# Shaping a minibinder against AmpD

An arginine and its neighboring lysine form a positively charged loop segment in AmpD, a bacterial 1,6-anhydro-N-acetylmuramyl-L-alanine amidase. A 65-residue minibinder was modelled against this site, and each mutant was made from, and compared with, the running best. All structures and outcomes were computed, not measured.

Target sequence: MLLENGWLSDITHTPSPHYDGRPNNEVPSLLVIHNISLPPGEFGGPYIDQLFTATLDPTAHPYFADISHLRVAAHCLIRRDGQTTQYVSFDERAWHAGVSVFEGRERCNDFSIGIELEGTDTLPFTTEQYHALAAITHLLMRDYPITPSRITGHSDIAPGRKTDPGPAFDWDGYHRLLQENWTENKGSLDQ

Starting binder: MTLEEYAVEFAIEITAIAQKKGGSHQYVHKNVRELIEDFLKRNGLGDTVDVDDFRPLFAEAFYIN

Predicted complex (target, then binder):
């Protein structure tokens, strides 16, 4: 897996219209971790792709009537088995964070990358999801000014409004995995 | 306050309610219209802001995960 012109190789690309240019062509400097499931608590369906590509049928589930019109997308989705889809170039502004603040700076979409893990606040994420996330994060830290202190949760940038990635997200395990990749995979990335 | 700011305030209130209900999206979904009506009334907006105009602003503030 390589990163070139803001796109990951060897994964599914499903281009979303829910993006625009970053103001002043700013290089992203923040990584925001999310969770998502559609319908809530259900995995594997087509509905997240459909939400992010503006094709979600508002009548397909009672929950969808309130969300099908939202102009939202993350940059990537990591499914339960680690399968990854990219919707937006990392160089572009995906509409994933909403009203947000990081270290006193508002509008985190302007300078951040959003990655969704298929899951819930309370269900443990899978080993495959952590490995995929860490591999992608390593490429992002290589090519963008994103340091470990600039990797955060949606709940941290939208406190009280958002709860994801939730208490089930193992921040300590994730950070250890990033350090191990740095040490064990010098010049070698998931290819 | 703008309506967008009210929507954020309401989303914070609803998030707290959902957490007390064990993260119950079913409770929120079933009751959302009444919760919006009550919120608008409590904030002096009940006669001037339509629930159906507020609901999309709330959805954006609450459902972006």
């Amino acid at each position: 897996m390589l990163l070139e012109n803001g796109w990951l190789s060897d994964i599914t690309h499903t281009p979303s219209p829910h993006y625009d240019g970053r103001p002043n062509n700013e290089v992203p400097s923040l990584l925001v971790i999310h969770n998502i499931s559609l319908p809530p608590g259900e995995f594997g369906g087509p509905y997240i792709d459909q939400l992010f590509t503006a094709t979600l049928d508002p009548t397909a589930h009672p929950y969808f009537a309130d969300i099908s019109h939202l102009r939202v997308a993350a940059h990537c989705l990591i499914r339960r088995d680690g399968q990854t889809t990219q919707y937006v170039s990392f160089d572009e502004r995906a509409w994933h964070a909403g009203v947000s603040v990081f270290e006193g700076r508002e509008r985190c979409n302007d300078f951040s990358i959003g990655i969704e893990l298929e899951g819930t606040d309370t269900l443990p994420f899978t080993t495959e999801q952590y490995h995929a996330l860490a591999a992608i994060t390593h490429l992002l830290m290589r090519d963008y000014p994103i340091t470990p202190s600039r990797i955060t949760g949606h709940s941290d940038i939208a406190p009280g409004r958002k709860t994801d990635p939730g208490p089930a997200f193992d921040w300590d395990g994730y950070h250890r995995l990033l350090q191990e990749n740095w040490t064990e995979n010098k010049g070698s990335l998931d290819q | 306050m703008t309506l967008e700011e009210y929507a954020v305030e309401f989303a914070i209130e609803i998030t707290a309610i959902a957490q007390k209900k064990g993260g119950s999206h079913q409770y929120v979904h079933k009751n959302v219209r009444e919760l919006i009506e009550d919120f608008l009334k409590r904030n002096g907006l009940g006669d001037t802001v339509d629930v159906d105009d507020f609901r999309p602003l709330f959805a954006e503030a609450f459902y972006i995960n």

## The binder's tail and the target's Arg161 loop

With Thr15Gln/Arg55Tyr/Ile64Tyr, the binder was predicted to hold the target far less firmly. Its Thr15 had hydrogen-bonded to target Arg161's backbone, Arg55 had formed a salt bridge with target Asp66, and Ile64 had rested against target Val72. No reliable pose emerged, and no single substitution could be blamed.

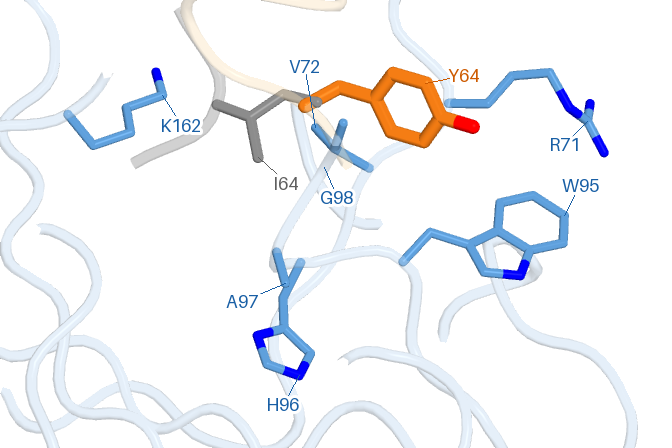
Ile64Tyr overlaid on the earlier pose, with the old side chain gray, the new one orange, and target residues, including Val72 and His96, blue. The close-ups each come from a single predicted structure, whose polar contacts are dashed; only those that persist from model to model count as bonds in the text.

Phe62Met, in the third helix, greatly diminished predicted binding. Phenylalanine had bonded to target Lys162 through its backbone, which methionine could also offer, so that contact did not explain why the mutant lacked a dependable pose.

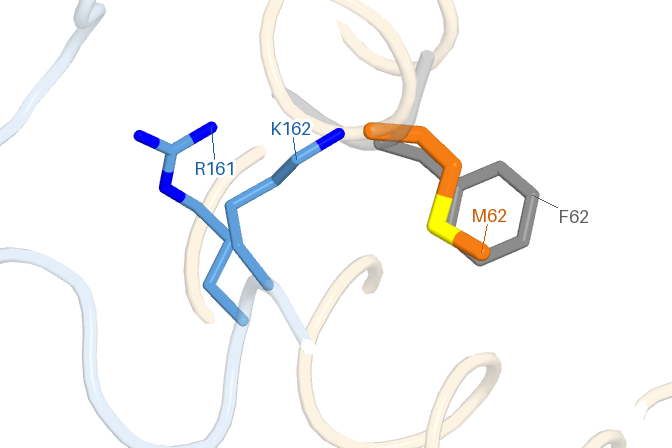
Phe62Met beside target Arg161 and Lys162.

The Ile12Ser/Ile64Glu/Asn65Glu mutant's computed affinity decreased sharply. Binder Ile12 had lain against target Gly160 and Arg161, and Ile64 against target Val72, while terminal Asn65 only grazed the site. Replacing two hydrophobic side chains with polar ones may have caused the mutant's uncertain placement.

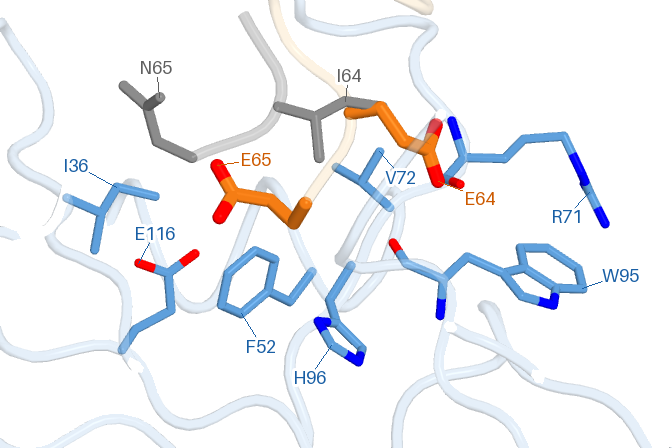
Ile64Glu/Asn65Glu overlaid on the earlier pose, near target Val72, His96 and Glu116.

With Pro56Met/Tyr63Leu, the modelled grip was far weaker. Binder Pro56 had merely brushed target His69, but the binder's Tyr63 had nestled against the target's own Tyr63, Asp66 and Ile67. No convincing pose remained, perhaps for want of tyrosine's close fit, although the substitutions were not separated.

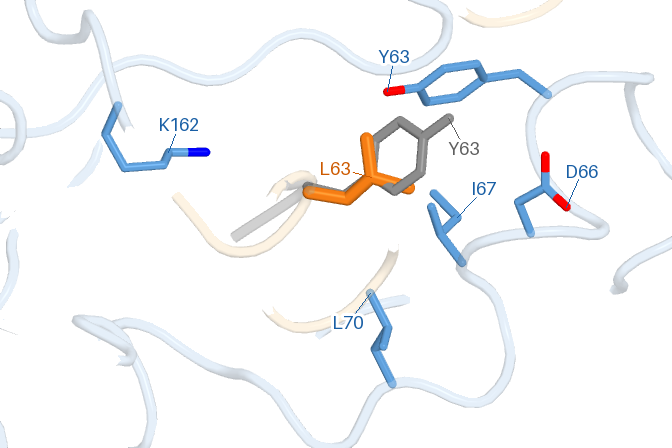
Binder Tyr63Leu beside target Tyr63, Asp66 and Ile67.

Thr15Glu/Ala61Tyr greatly diminished expected binding. Both original residues had hydrogen-bonded with target Arg161, and the mutant could not be placed reliably. Glutamate might seem a natural partner for arginine, but threonine had bonded to its backbone, a role that a longer side chain may fill poorly.

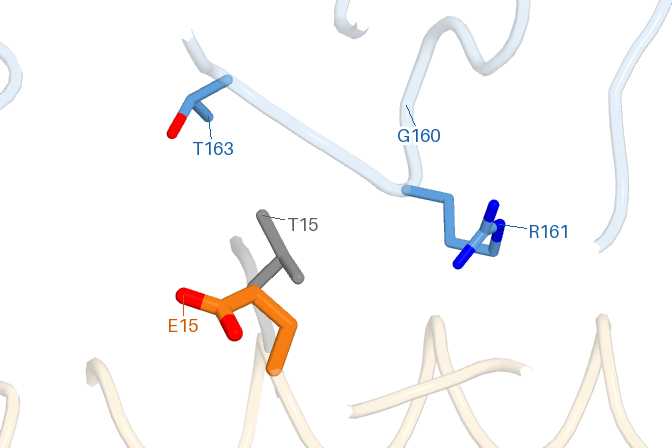
Thr15Glu near target Gly160, Arg161 and Thr163.

## Helix faces toward target Tyr63 and Arg161

The Gln26Leu mutant's predicted affinity increased. Glutamine, in the second helix, had made no lasting contact, whereas leucine settled against target Pro40 and Tyr63. Their rings offer nonpolar surfaces that probably suited a hydrophobic partner. This mutant became the running best.

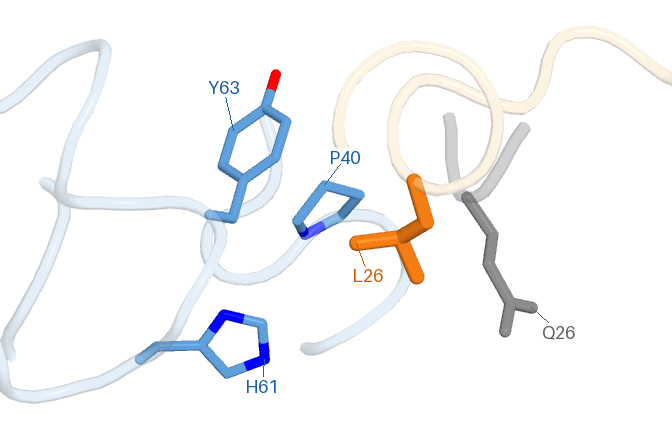
Gln26Leu with target Pro40, His61 and Tyr63.

With Ile14Met/Val49Thr/Ala61Gln, the binder was predicted to hold the target more firmly. Its positions 14 and 49 made no stable target contact before or after, and Gln61 kept alanine's backbone hydrogen bond to target Arg161. Binder His25 lost a hydrogen bond to target Tyr63, and His29 its packing against target Pro62. The contacts left the gain unexplained, and all three substitutions were carried forward.

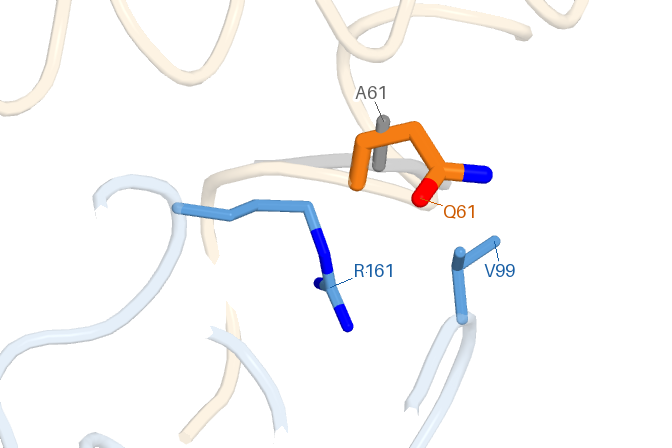
Ala61Gln near target Val99 and Arg161.

## Around target Leu70 and Thr163

Glu60Trp/Tyr63Trp greatly diminished computed binding. Binder Trp60 kept glutamate's contact with target Leu70 and also reached Val72, but binder positions 63 and 29 both stopped packing against target Asp66. Larger rings may have fitted poorly despite offering more surface.

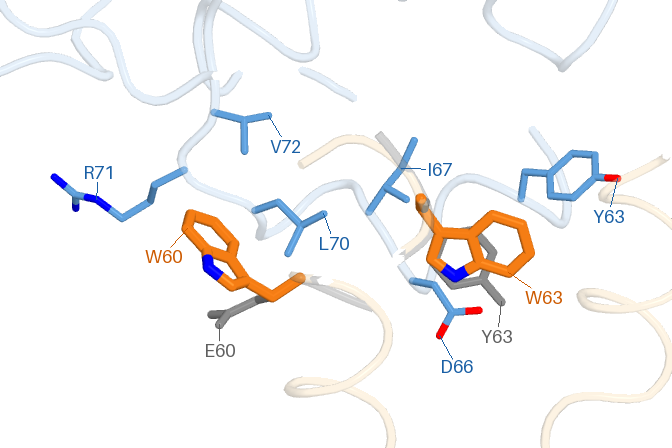
Glu60Trp/Tyr63Trp with target Tyr63, Asp66, Leu70 and Val72.

The Glu60Thr mutant's predicted affinity decreased. The shorter side chain scarcely reached target Leu70 from the third helix, and binder Leu26 parted from target Pro40. New contacts from binder Glu4 and Gln61 to target Val99 apparently did not compensate.

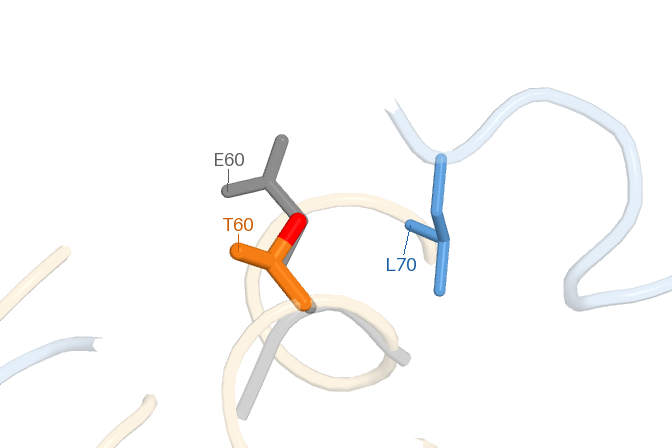
Glu60Thr beside target Leu70.

With Gln19Asp, the modelled binder held the target far less firmly. Glutamine, in the first helix, had leaned on target Thr163, which aspartate only skimmed. Aspartate is one carbon shorter and charged, and either difference could have mattered.

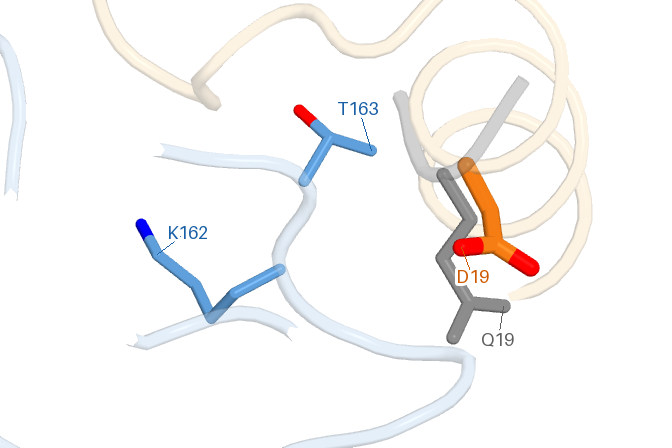
Gln19Asp near target Lys162 and Thr163, with the old binder overlaid on the new pose.

Glu60Gly greatly diminished predicted binding. Contact with target Leu70 almost vanished, the pose shifted, and binder His29 no longer rested on target Asp66. Together with the threonine result, this suggested that glutamate's long stem supplied useful packing. Glycine may also have loosened the helix.

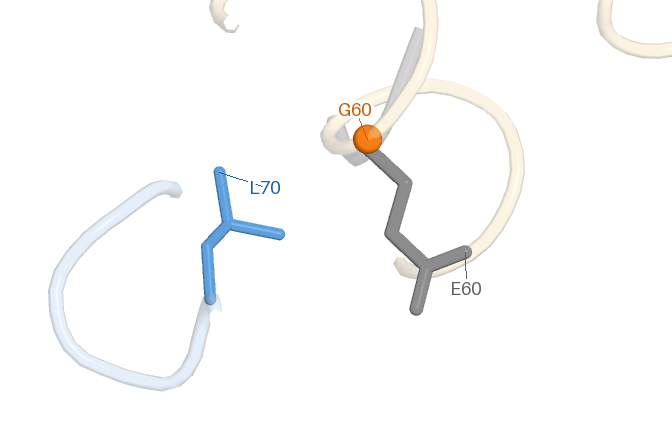
Glu60Gly beside target Leu70.

## Between target Asp66 and the Arg161 loop

The Arg55Met/Ala59Glu/Ile64Lys mutant's expected affinity fell steeply, and it found no trustworthy pose. Methionine could not reproduce the salt bridge to target Asp66, and glutamate put negative charge where alanine had grazed that aspartate. Lysine replaced an isoleucine by then tucked among target Leu51, Ile67 and Val72. Any of these could have been costly.

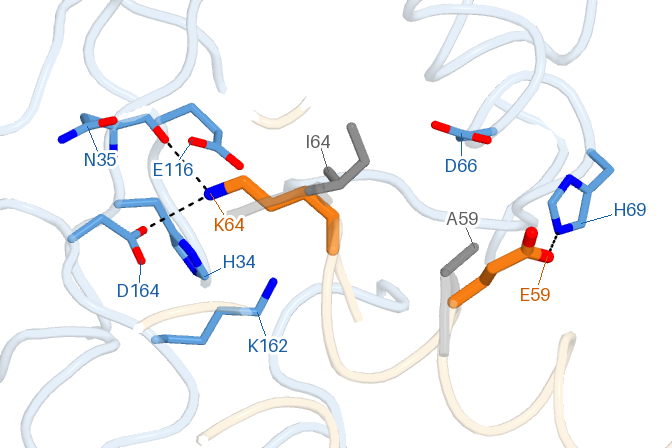
Ala59Glu/Ile64Lys with target residues including Asp66, His69, Glu116 and Asp164.

With Phe62Tyr/Tyr63His, the binder's computed hold on the target was far weaker. Its Tyr62 preserved the backbone hydrogen bond to target Lys162. Binder His63 still touched target Tyr63 and Ile67, and even added a hydrogen bond to that tyrosine, but neither it nor binder His29 packed against target Asp66 any longer. The tryptophan mutant had lost the same contacts, suggesting that a snug fit around this aspartate mattered, though position 63 never changed alone.

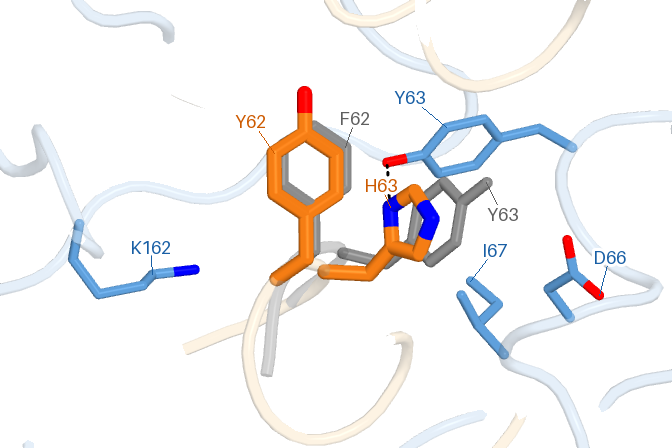
Binder Phe62Tyr/Tyr63His with target Tyr63, Asp66, Ile67 and Lys162.

Val32Lys/Glu37Arg enhanced predicted binding. Neither second-helix position had made a persistent contact, but binder Lys32 now lay against target Asp66 and formed a salt bridge, while Arg37 remained unengaged. Binder Leu26 lost contact with target Pro40, and His29 a hydrogen bond to target Asp66. The new charge pair was a plausible cause of the gain, though never tested alone. Both substitutions joined the running best.

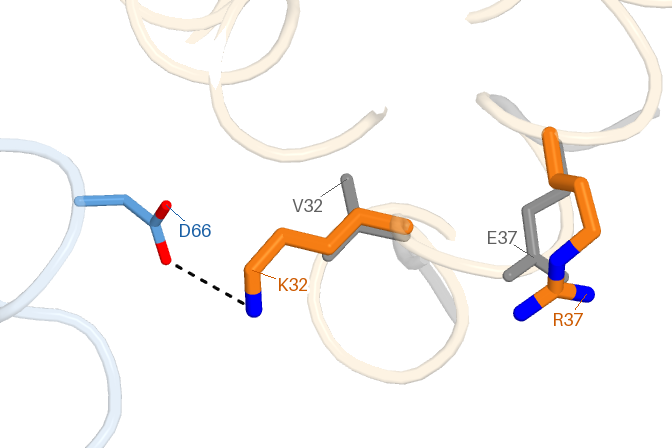
Val32Lys/Glu37Arg with target Asp66.

The Ala11Leu mutant's modelled affinity dropped sharply. Alanine, in the first helix, had sat against target Arg161, and with leucine there the binder could not be positioned with confidence. The helix probably lay close enough to the arginine to admit a methyl group but not a larger, branched side chain.

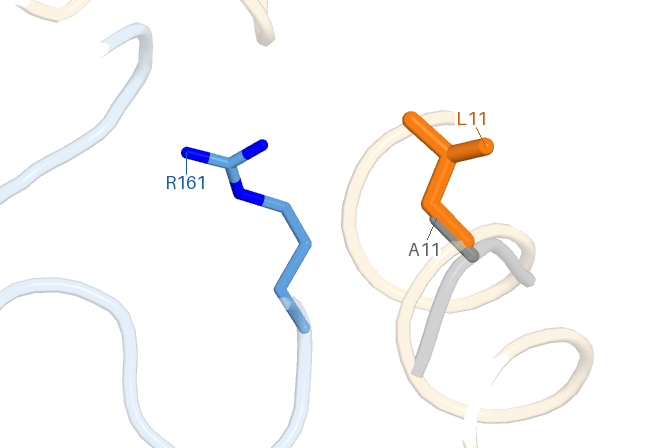
Ala11Leu overlaid on the earlier pose, beside target Arg161.

With Arg55Glu/Phe62Val/Ile64Met, the binder was expected to hold the target far less firmly. Its Glu55 replaced the salt bridge to target Asp66 with a nearby like charge, and its Lys32 stopped packing against that aspartate. Binder Val62 kept its backbone hydrogen bond to target Lys162, whereas Met64 lost its own, despite retaining isoleucine's packing and reaching target Leu70. Binder Asn65 also lost hydrogen bonds to target His34 and Asn35. Charge repulsion and a disturbed tail may both have contributed.

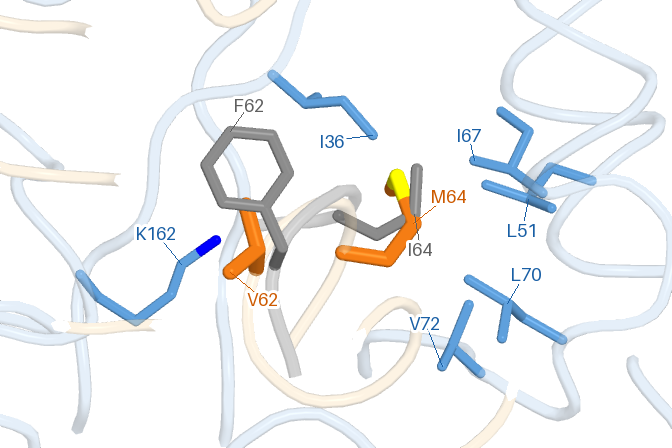
Phe62Val/Ile64Met with target residues including Leu51, Ile67, Leu70, Val72 and Lys162.

## The interface as a whole

The overall best design carried Ile14Met/Gln26Leu/Val32Lys/Glu37Arg/Val49Thr/Ala61Gln. It was predicted to bind far better than the starting binder, through a confidently modelled interface.

Final binder: MTLEEYAVEFAIEMTAIAQKKGGSHLYVHKNKRELIRDFLKRNGLGDTTDVDDFRPLFAEQFYIN

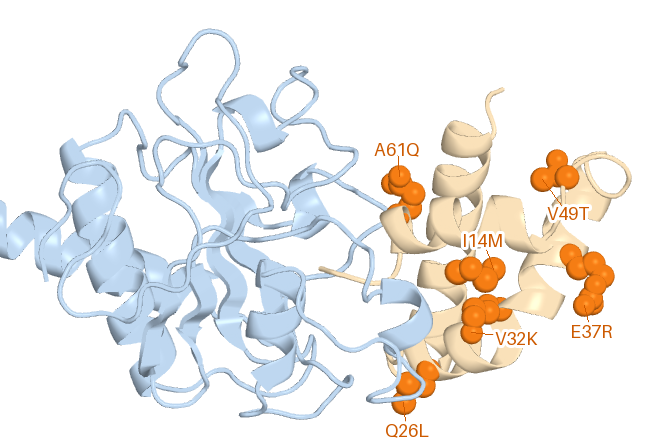
The final complex, with the target pale blue, the binder pale orange, and side chains that differ from the start as orange spheres.

Along the target's loop from Gly160 to Thr163, the predictions favored a close-fitting first helix: small Ala11, hydrophobic Ile12, hydrogen-bonding Thr15, and a neutral Gln19 long enough to reach target Thr163. Binder positions 61, 62 and 64 held the same loop through their backbones.

Around target Asp66, they favored positive charge, supplied by binder Lys32 and Arg55. Nearby, the target's Tyr63 was met by the binder's nonpolar Leu26 and the rings of its His29 and Tyr63. In the binder's tail, they favored hydrophobic Ile64 among target Leu51, Ile67 and Val72, followed by polar Asn65 bonding to target His34 and Asn35.

The predictions argued against bulk at binder position 11, aspartate at 19, short side chains at 60 and methionine at 62. Acidic side chains near target Asp66 and replacements for binder Tyr63 or Ile64 also looked unfavorable, although that evidence came only from mutants with several substitutions.